The target was a TIGR00153 family protein from the Nitrospinae/Tectomicrobia group. Its binding site was a largely helical surface, with an exposed hydrophobic patch bordered by acidic and basic side chains.

Target sequence: MRAIVQLFTKSPFGALQEHMVASGECVDRVRSMFEALLAGDHEELASIAKDISKIEHRADEIKNEIRDSLPRSIFLPVDRADLLSVLSQQDSIPDTVEDIAFLLTVRRTFVPPSWEDPLIAYVDRCVGTFRSTFEVMDSLEGLLEVGLAGPEADEVLEKIDTVGQLEWKADKAQFDMLRLMFDMEDDLKPVDLFWWSKILREVGDIANYSEKTVDRIRLMLYKK

Starting sequence of the 64-residue minibinder: DDERRFARKQLNILMDMVKELKKFDSPSAREVIAFLKSIYDRFLEDYGDDPELNEIFRRLRALF

Predicted structure:
């Protein structure tokens, strides 16, 4: 078991973490996309969007490699279905970031000045939720070494609870942003309302898929 | 190849948006659909000769 865990291409948690690293590279660019949007720097925004698309493609390739390798693995400490469920949730994160990049680049979107601080705060909450999920996923190889149980598993379950609390706060911040938008609806065109509702939802989905990822880990740990 | 993959994903996003908006019978929804049509027309101008995108262009055109 330990020799297999040390070989990243043969460890399922190491492979999931490799995908999470690529997902994190996408998420790491989200705040700078919104900073470029607020600055009116459309060239920088387009440049960031191109980087995100390349990283998302790499994440998709890692996902496909994981899915292709699972039939050959004879030492799986957990069910293949559980691993595929976790992978499915985490693979939605780079997809979501790429969708945000599309929404921000295909149309020059008006940003009300009163939104600038709460929008960045909202983005930061969603990115922070992902970072908490990243910490959970990063701990799984070490947890595997002690049998996915005991005080170490209890510690991971507490981190998962924290992810859920952060996602709940991100969901509240999304609602607050929607309330700001509807308070201004007479000052916004129908396209602005529709576009912002999509952008705000996609940003929130970073936090949502982050929580769903660790919820699958929680279920997997309970089977032990 | 990267540009085609990106365009296909963007056209799928547009398709989902049009499907969502068509559930409403309102002037505001029609205005947004008209805007989405303008994005479709730009994609058709840029990628309309790509045979691998023909099917998604056809499916999306049928929704407008």
């Amino acid at each position: 078991m330990r020799a297999i865990v040390q070989l990243f291409t043969k460890s399922p948690f190491g492979a999931l973490q490799e995908h999470m690293v690529a997902s994190g590279e996408c998420v790491d660019r989200v705040r700078s996309m919104f900073e470029a949007l607020l600055a009116g720097d459309h060239e920088e925004l387009a440049s960031i969007a191109k980087d995100i698309s390349k990283i998302e493609h790499r994440a998709d390739e890692i996902k496909n490699e994981i899915r292709d390798s699972l039939p050959r693995s004879i030492f799986l400490p957990v069910d293949r279905a559980d691993l595929l469920s976790v992978l499915s949730q985490q693979d939605s994160i780079p997809d979501t970031v790429e969708d945000i990049a599309f929404l921000l680049t295909v149309r020059r979107t008006f940003v009300p000045p009163s939104w600038e601080d709460p929008l960045i705060a909202y983005v930061d909450r969603c990115v922070g939720t992902f970072r908490s999920t990243f910490e959970v996923m990063d701990s799984l190889e070490g947890l595997l070494e002690v049998g996915l149980a005991g005080p170490e598993a209890d510690e991971v379950l507490e981190k998962i609870d924290t992810v859920g609390q952060l996602e709940w706060k991100a969901d509240k911040a999304q609602f607050d942003m929607l309330r700001l938008m509807f308070d201004m609806e007479d000052d916004l065109k129908p396209v602005d309302l529709f576009w912002w509702s999509k952008i705000l939802r996609e940003v929130g989905d970073i936090a949502n898929y982050s929580e769903k990822t660790v919820d699958r880990i929680r279920l997997m740990l309970y089977k032990k | 190849d990267d540009e085609r993959r990106f365009a296909r994903k963007q056209l799928n996003i547009l398709m989902d948006m049009v499907k969502e908006l068509k559930k409403f019978d309102s002037p505001s929804a029609r205005e947004v659909i008209a805007f989405l049509k303008s994005i479709y027309d730009r994609f058709l101008e840029d990628y309309g000769d790509d045979p691998e995108l023909n099917e998604i262009f056809r499916r999306l055109r049928a929704l407008f």

Two binder helices met the site. The first ran from target His57, past the acidic Asp95, Glu98 and Asp99, to Phe102, Phe194, Trp195 and Lys198. The second lay mainly against target Val106, Arg107, Pro190, Val191 and Trp195. All structures and binding changes here were computed from modelled interfaces, and none was measured. Each mutant was compared with the parent sequence, the best design up to that point.

E20Q+V32F was predicted to bind much worse, and no reliable pose emerged. In the binder's first helix, Glu20 had formed a salt bridge with target Lys198, which neutral glutamine cannot do. In the second, Val32 had nestled against target Pro190, Val191 and Phe194, where phenylalanine may be too bulky. Either mutation could have been responsible.

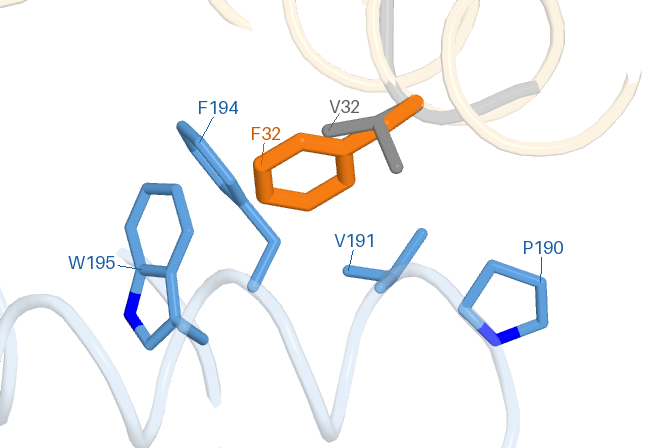
V32F laid onto the parent pose by Pro190, Val191, Phe194 and Trp195, with the old side chain gray, the new one orange and target residues blue. Throughout, dashed lines are the polar contacts of just the one model drawn; the description keeps to bonds found in a majority of the models.

For K9M+F43N, the predicted effect was negative. Binder Lys9 had formed salt bridges with target Asp95, Glu98 and Asp99 and a hydrogen bond to the Asp95 backbone, whereas methionine only leaned on Glu98 and Phe102. Binder Phe43 had touched target Phe102, but asparagine found no steady partner. Both the lost charge and the lost ring probably mattered, though they were not tested separately.

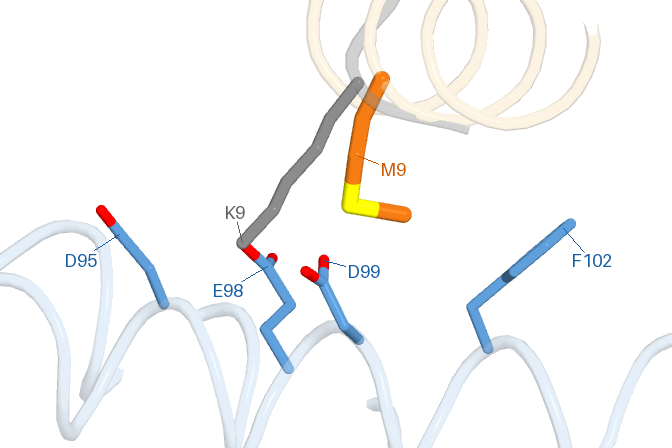
K9M with target Asp95, Glu98, Asp99 and Phe102.

E20W was predicted to destabilize the complex. The tryptophan rested against target Phe194, but the salt bridge to Lys198 was gone. This single mutation suggested that a charge pair at the edge of the hydrophobic patch was worth more than extra aromatic contact.

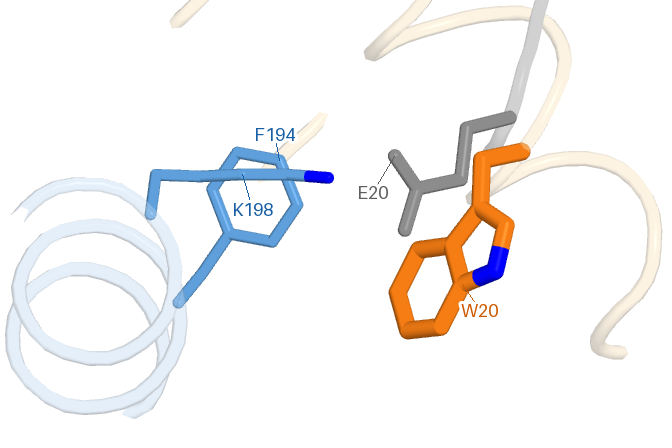
E20W with target Phe194 and Lys198.

Q10V+E20Y brought a large predicted loss, with no dependable binding geometry. Binder Gln10 had lain against target Phe102, and valine is shorter and less suited to a helix. Tyrosine again removed the acid facing target Lys198. How the loss divided between them was unclear.

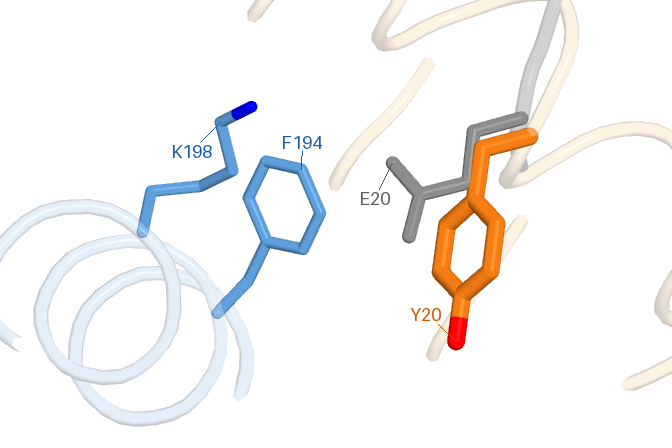
E20Y with target Phe194 and Lys198.

Predicted binding was far weaker for E20K+F35T, which could not be placed on the target with confidence. Lysine put a positive charge where the parent faced target Lys198, inviting repulsion. Threonine removed the ring of binder Phe35, which had sat in the second helix against target Arg107, Val191 and Trp195. Each was a plausible cause.

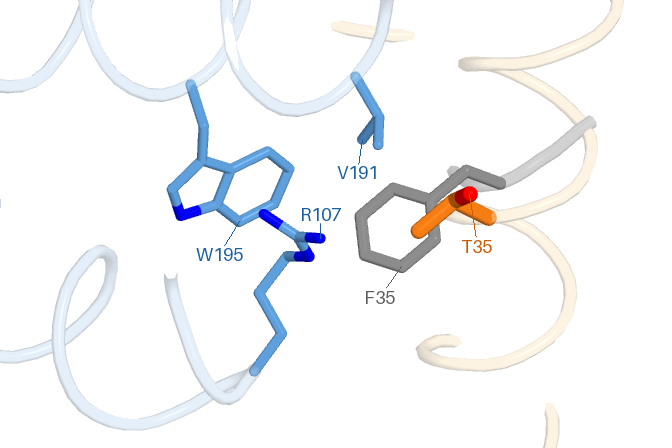
F35T with target Arg107, Val191 and Trp195.

F35L was predicted to bind worse. Leucine still reached target Arg107 and Val191 but no longer Trp195, while binder Met17 picked up target Leu103. Hydrophobicity alone seemed insufficient here, perhaps because a flat ring fills the space beside the arginine better than a branched chain does.

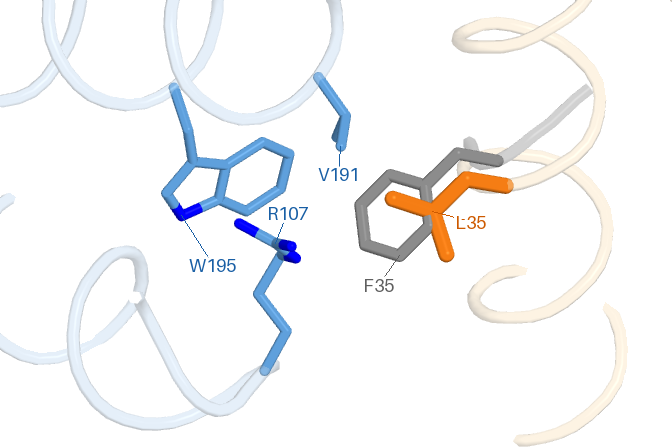
F35L with target Arg107, Val191 and Trp195.

Q10D+E31M had a strongly negative predicted effect and left the pose uncertain. Binder Gln10 had contacted target Phe102, and Glu31 had touched target Pro190 from the second helix. Aspartate is a poor helix former and would add negative charge near the target's acidic cluster, but the methionine could not be ruled out as a cause.

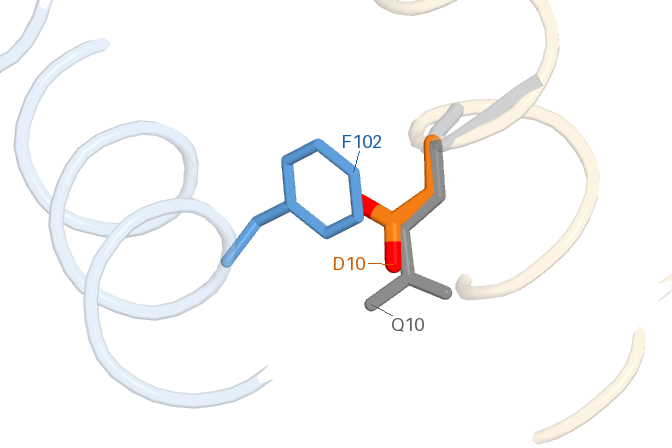
Q10D laid onto the parent pose beside target Phe102.

K9Q+Q10E was predicted to destabilize the complex greatly, again without a trustworthy pose. The mutations took away the lysine that paired with target Asp95, Glu98 and Asp99 and placed an acid next door, at the position touching Phe102. Together they made this turn of helix more negative, a likely mismatch with the surface opposite.

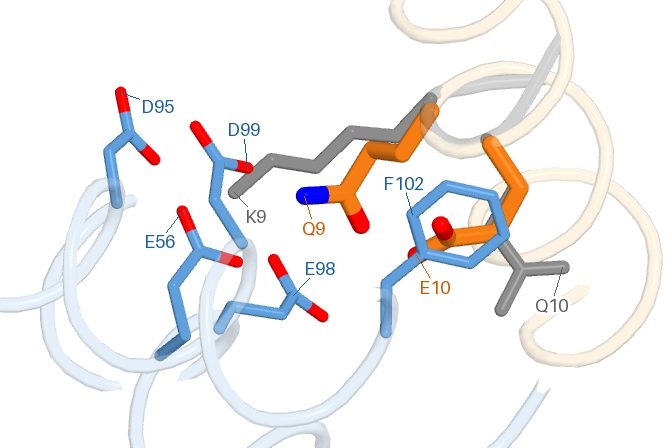
K9Q+Q10E laid onto the parent pose by target Glu56, Asp95, Glu98, Asp99 and Phe102.

With R5Q, predicted binding was weaker. Near the start of the first helix, binder Arg5 had lain along target His57 and hydrogen-bonded to it. Glutamine made no lasting contact, suggesting that the position needed more reach or a broader flat surface.

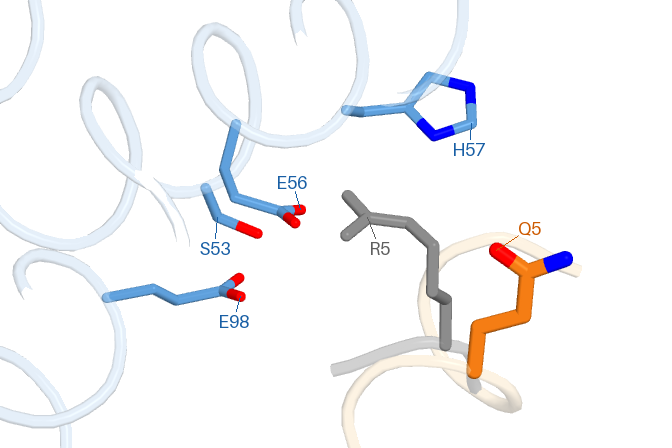
R5Q with target Ser53, Glu56, His57 and Glu98.

V32L produced a large predicted loss, and the model settled on no convincing pose. Leucine adds just one carbon to valine, but it branches farther from the backbone. The space among target Pro190, Val191 and Phe194 therefore appeared sensitive to both size and shape.

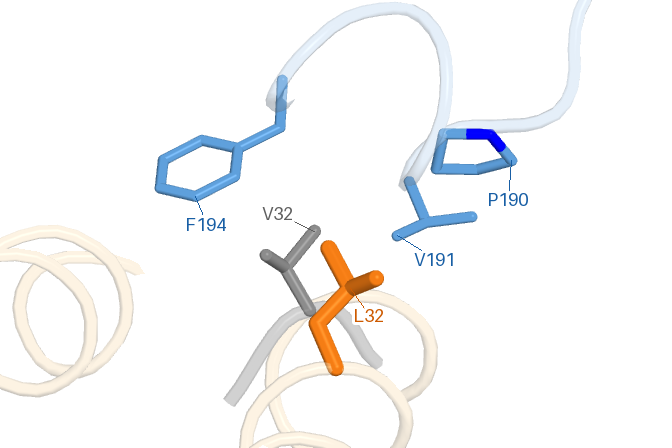
V32L with target Pro190, Val191 and Phe194.

F35Y was predicted to bind better. Tyrosine kept the contacts with target Arg107 and Val191 and added a hydrogen bond to Arg107. Like leucine, it lost touch with Trp195, so that contact did not explain the difference between them. A ring with a polar tip probably suited this boundary between nonpolar and charged surface. F35Y entered the parent sequence.

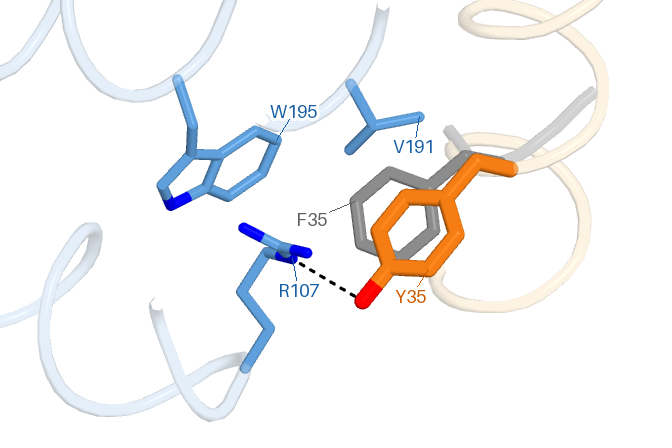
F35Y with target Arg107, Val191 and Trp195.

The predicted effect of L21M+V32N was negative. Methionine touched target Phe194 as binder Leu21 had. Asparagine kept Phe194 and hydrogen-bonded to the Val191 backbone, but gave up valine's nonpolar contacts with Pro190 and Val191, possibly a poor trade. Contacts shifted elsewhere too: binder Lys9 exchanged target Asp99 for Glu56, and binder Phe6 left target Glu98.

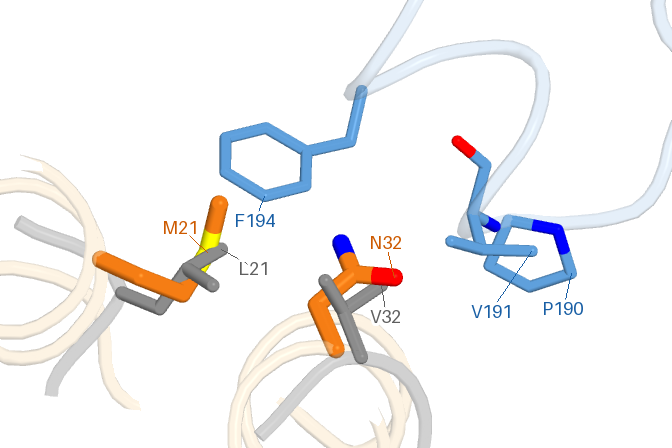
L21M+V32N with target Pro190, Val191 and Phe194.

I13L+V32L was predicted to bind far worse. In the first helix, Leu13 retained isoleucine's contacts with target Asp99 and Phe102 and added Leu103. Binder Leu32 kept target Val191 and Phe194, but both it and binder Ser28 lost Pro190, as though the larger side chain had nudged the second helix away. Given its earlier result alone, V32L was the likelier cause.

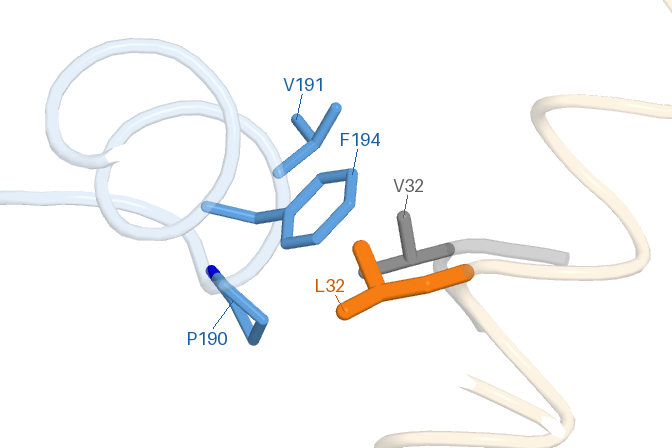
V32L with target Pro190, Val191 and Phe194.

D2F+F6R yielded a large predicted gain. Binder Asp2 had had no consistent partner, whereas phenylalanine lay across target Lys50, Ser53 and Lys54, whose lysine stems offer nonpolar surface. Binder Phe6 had touched target Ser53 and Glu98; arginine left Glu98 but added a hydrogen bond to Ser53. Binder Glu3 also paired with target Lys50, Lys9 switched from target Asp99 to Glu56, and Phe43 touched target Phe102. The extended interface probably explained the gain, although neither mutation could be credited alone. Both were carried into the parent sequence.

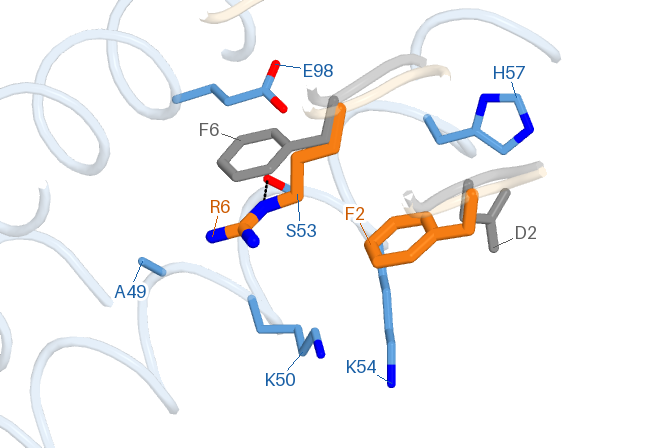
D2F+F6R with target Ala49, Lys50, Ser53, Lys54, His57 and Glu98.

For L14S+F43W, predicted binding was much weaker and the pose was unresolved. Binder Leu14 and Phe43 had met target Phe102 from different helices. Serine would strip away nonpolar surface, while tryptophan might crowd the same region. Either could also have disturbed how the binder's helices fit together.

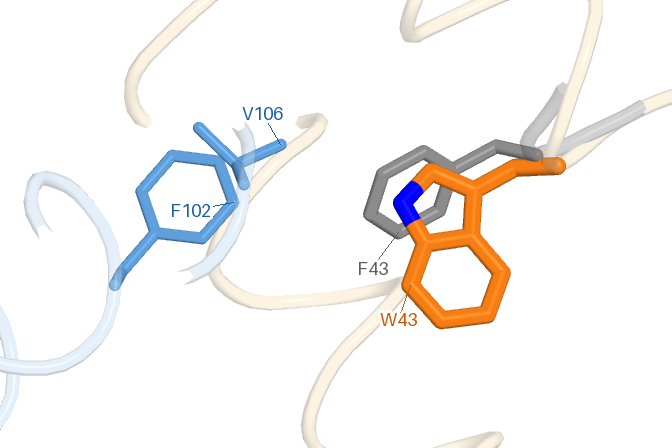
F43W laid onto the parent pose by target Phe102 and Val106.

R5Y+L36M was predicted to stabilize the complex. Binder Arg5 had by then formed a salt bridge with target Glu56 alongside its bond to His57. Tyrosine instead hydrogen-bonded to Glu56 and lay against both residues, supplying reach and flat surface without a charge. In the second helix, Met36 touched target Trp195 as leucine had. Elsewhere, binder Arg6 reached target Lys50, Glu20 paired with target Arg201, and Tyr35 regained target Trp195. The contributions of the mutations could not be separated, and both were kept.

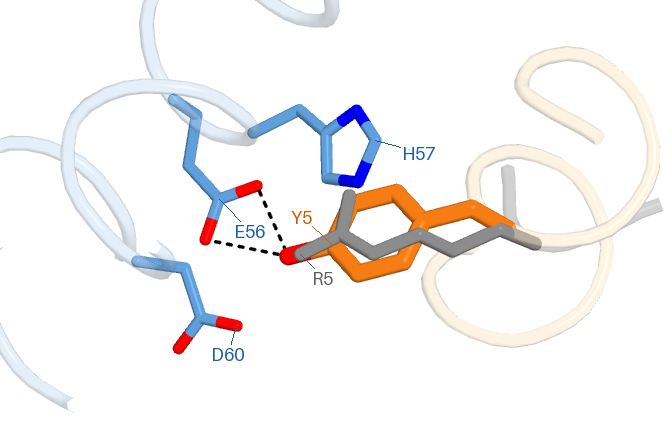
R5Y with target Glu56, His57 and Asp60.

The best design overall carried D2F+R5Y+F6R+F35Y+L36M. It had a confidently modelled interface and was predicted to bind far better than the starting design.

Final sequence: DFERYRARKQLNILMDMVKELKKFDSPSAREVIAYMKSIYDRFLEDYGDDPELNEIFRRLRALF

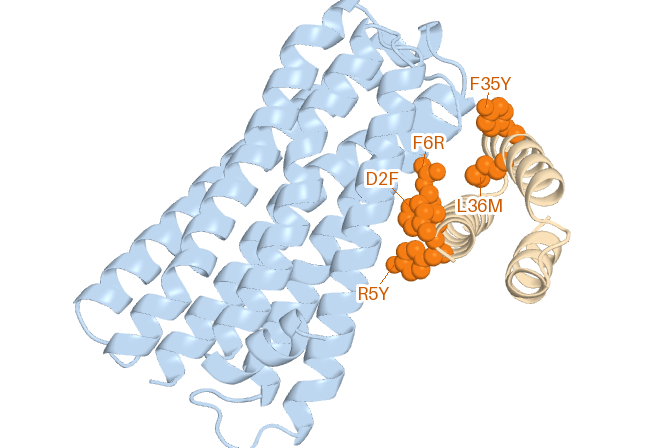
The whole final complex, with the target pale blue, the binder pale orange and side chains that differ from the start as orange spheres.

The predictions favored a nonpolar center with matched charges around it. Binder Ile13, Met17, Leu21, Met36, Ile39 and Phe43 covered the patch formed by target Phe102, Leu103, Val106, Phe194 and Trp195. Position 32 did best with compact valine, and position 35 with tyrosine bonded to target Arg107. Position 9 favored lysine facing target Glu56, Asp95 and Glu98, and position 20 favored glutamate facing target Lys198 and Arg201. At the start of the first helix, the preferred combination was phenylalanine at 2, tyrosine at 5 and arginine at 6, spanning target Lys50 to His57.

The predictions argued against larger side chains at binder position 32, nonaromatic ones at 35, glutamine at 5 and loss of the acid at 20. They also disfavored removing the charge at 9, adding an acid at 10 and disturbing the residues around target Phe102, although that evidence came only from paired mutations.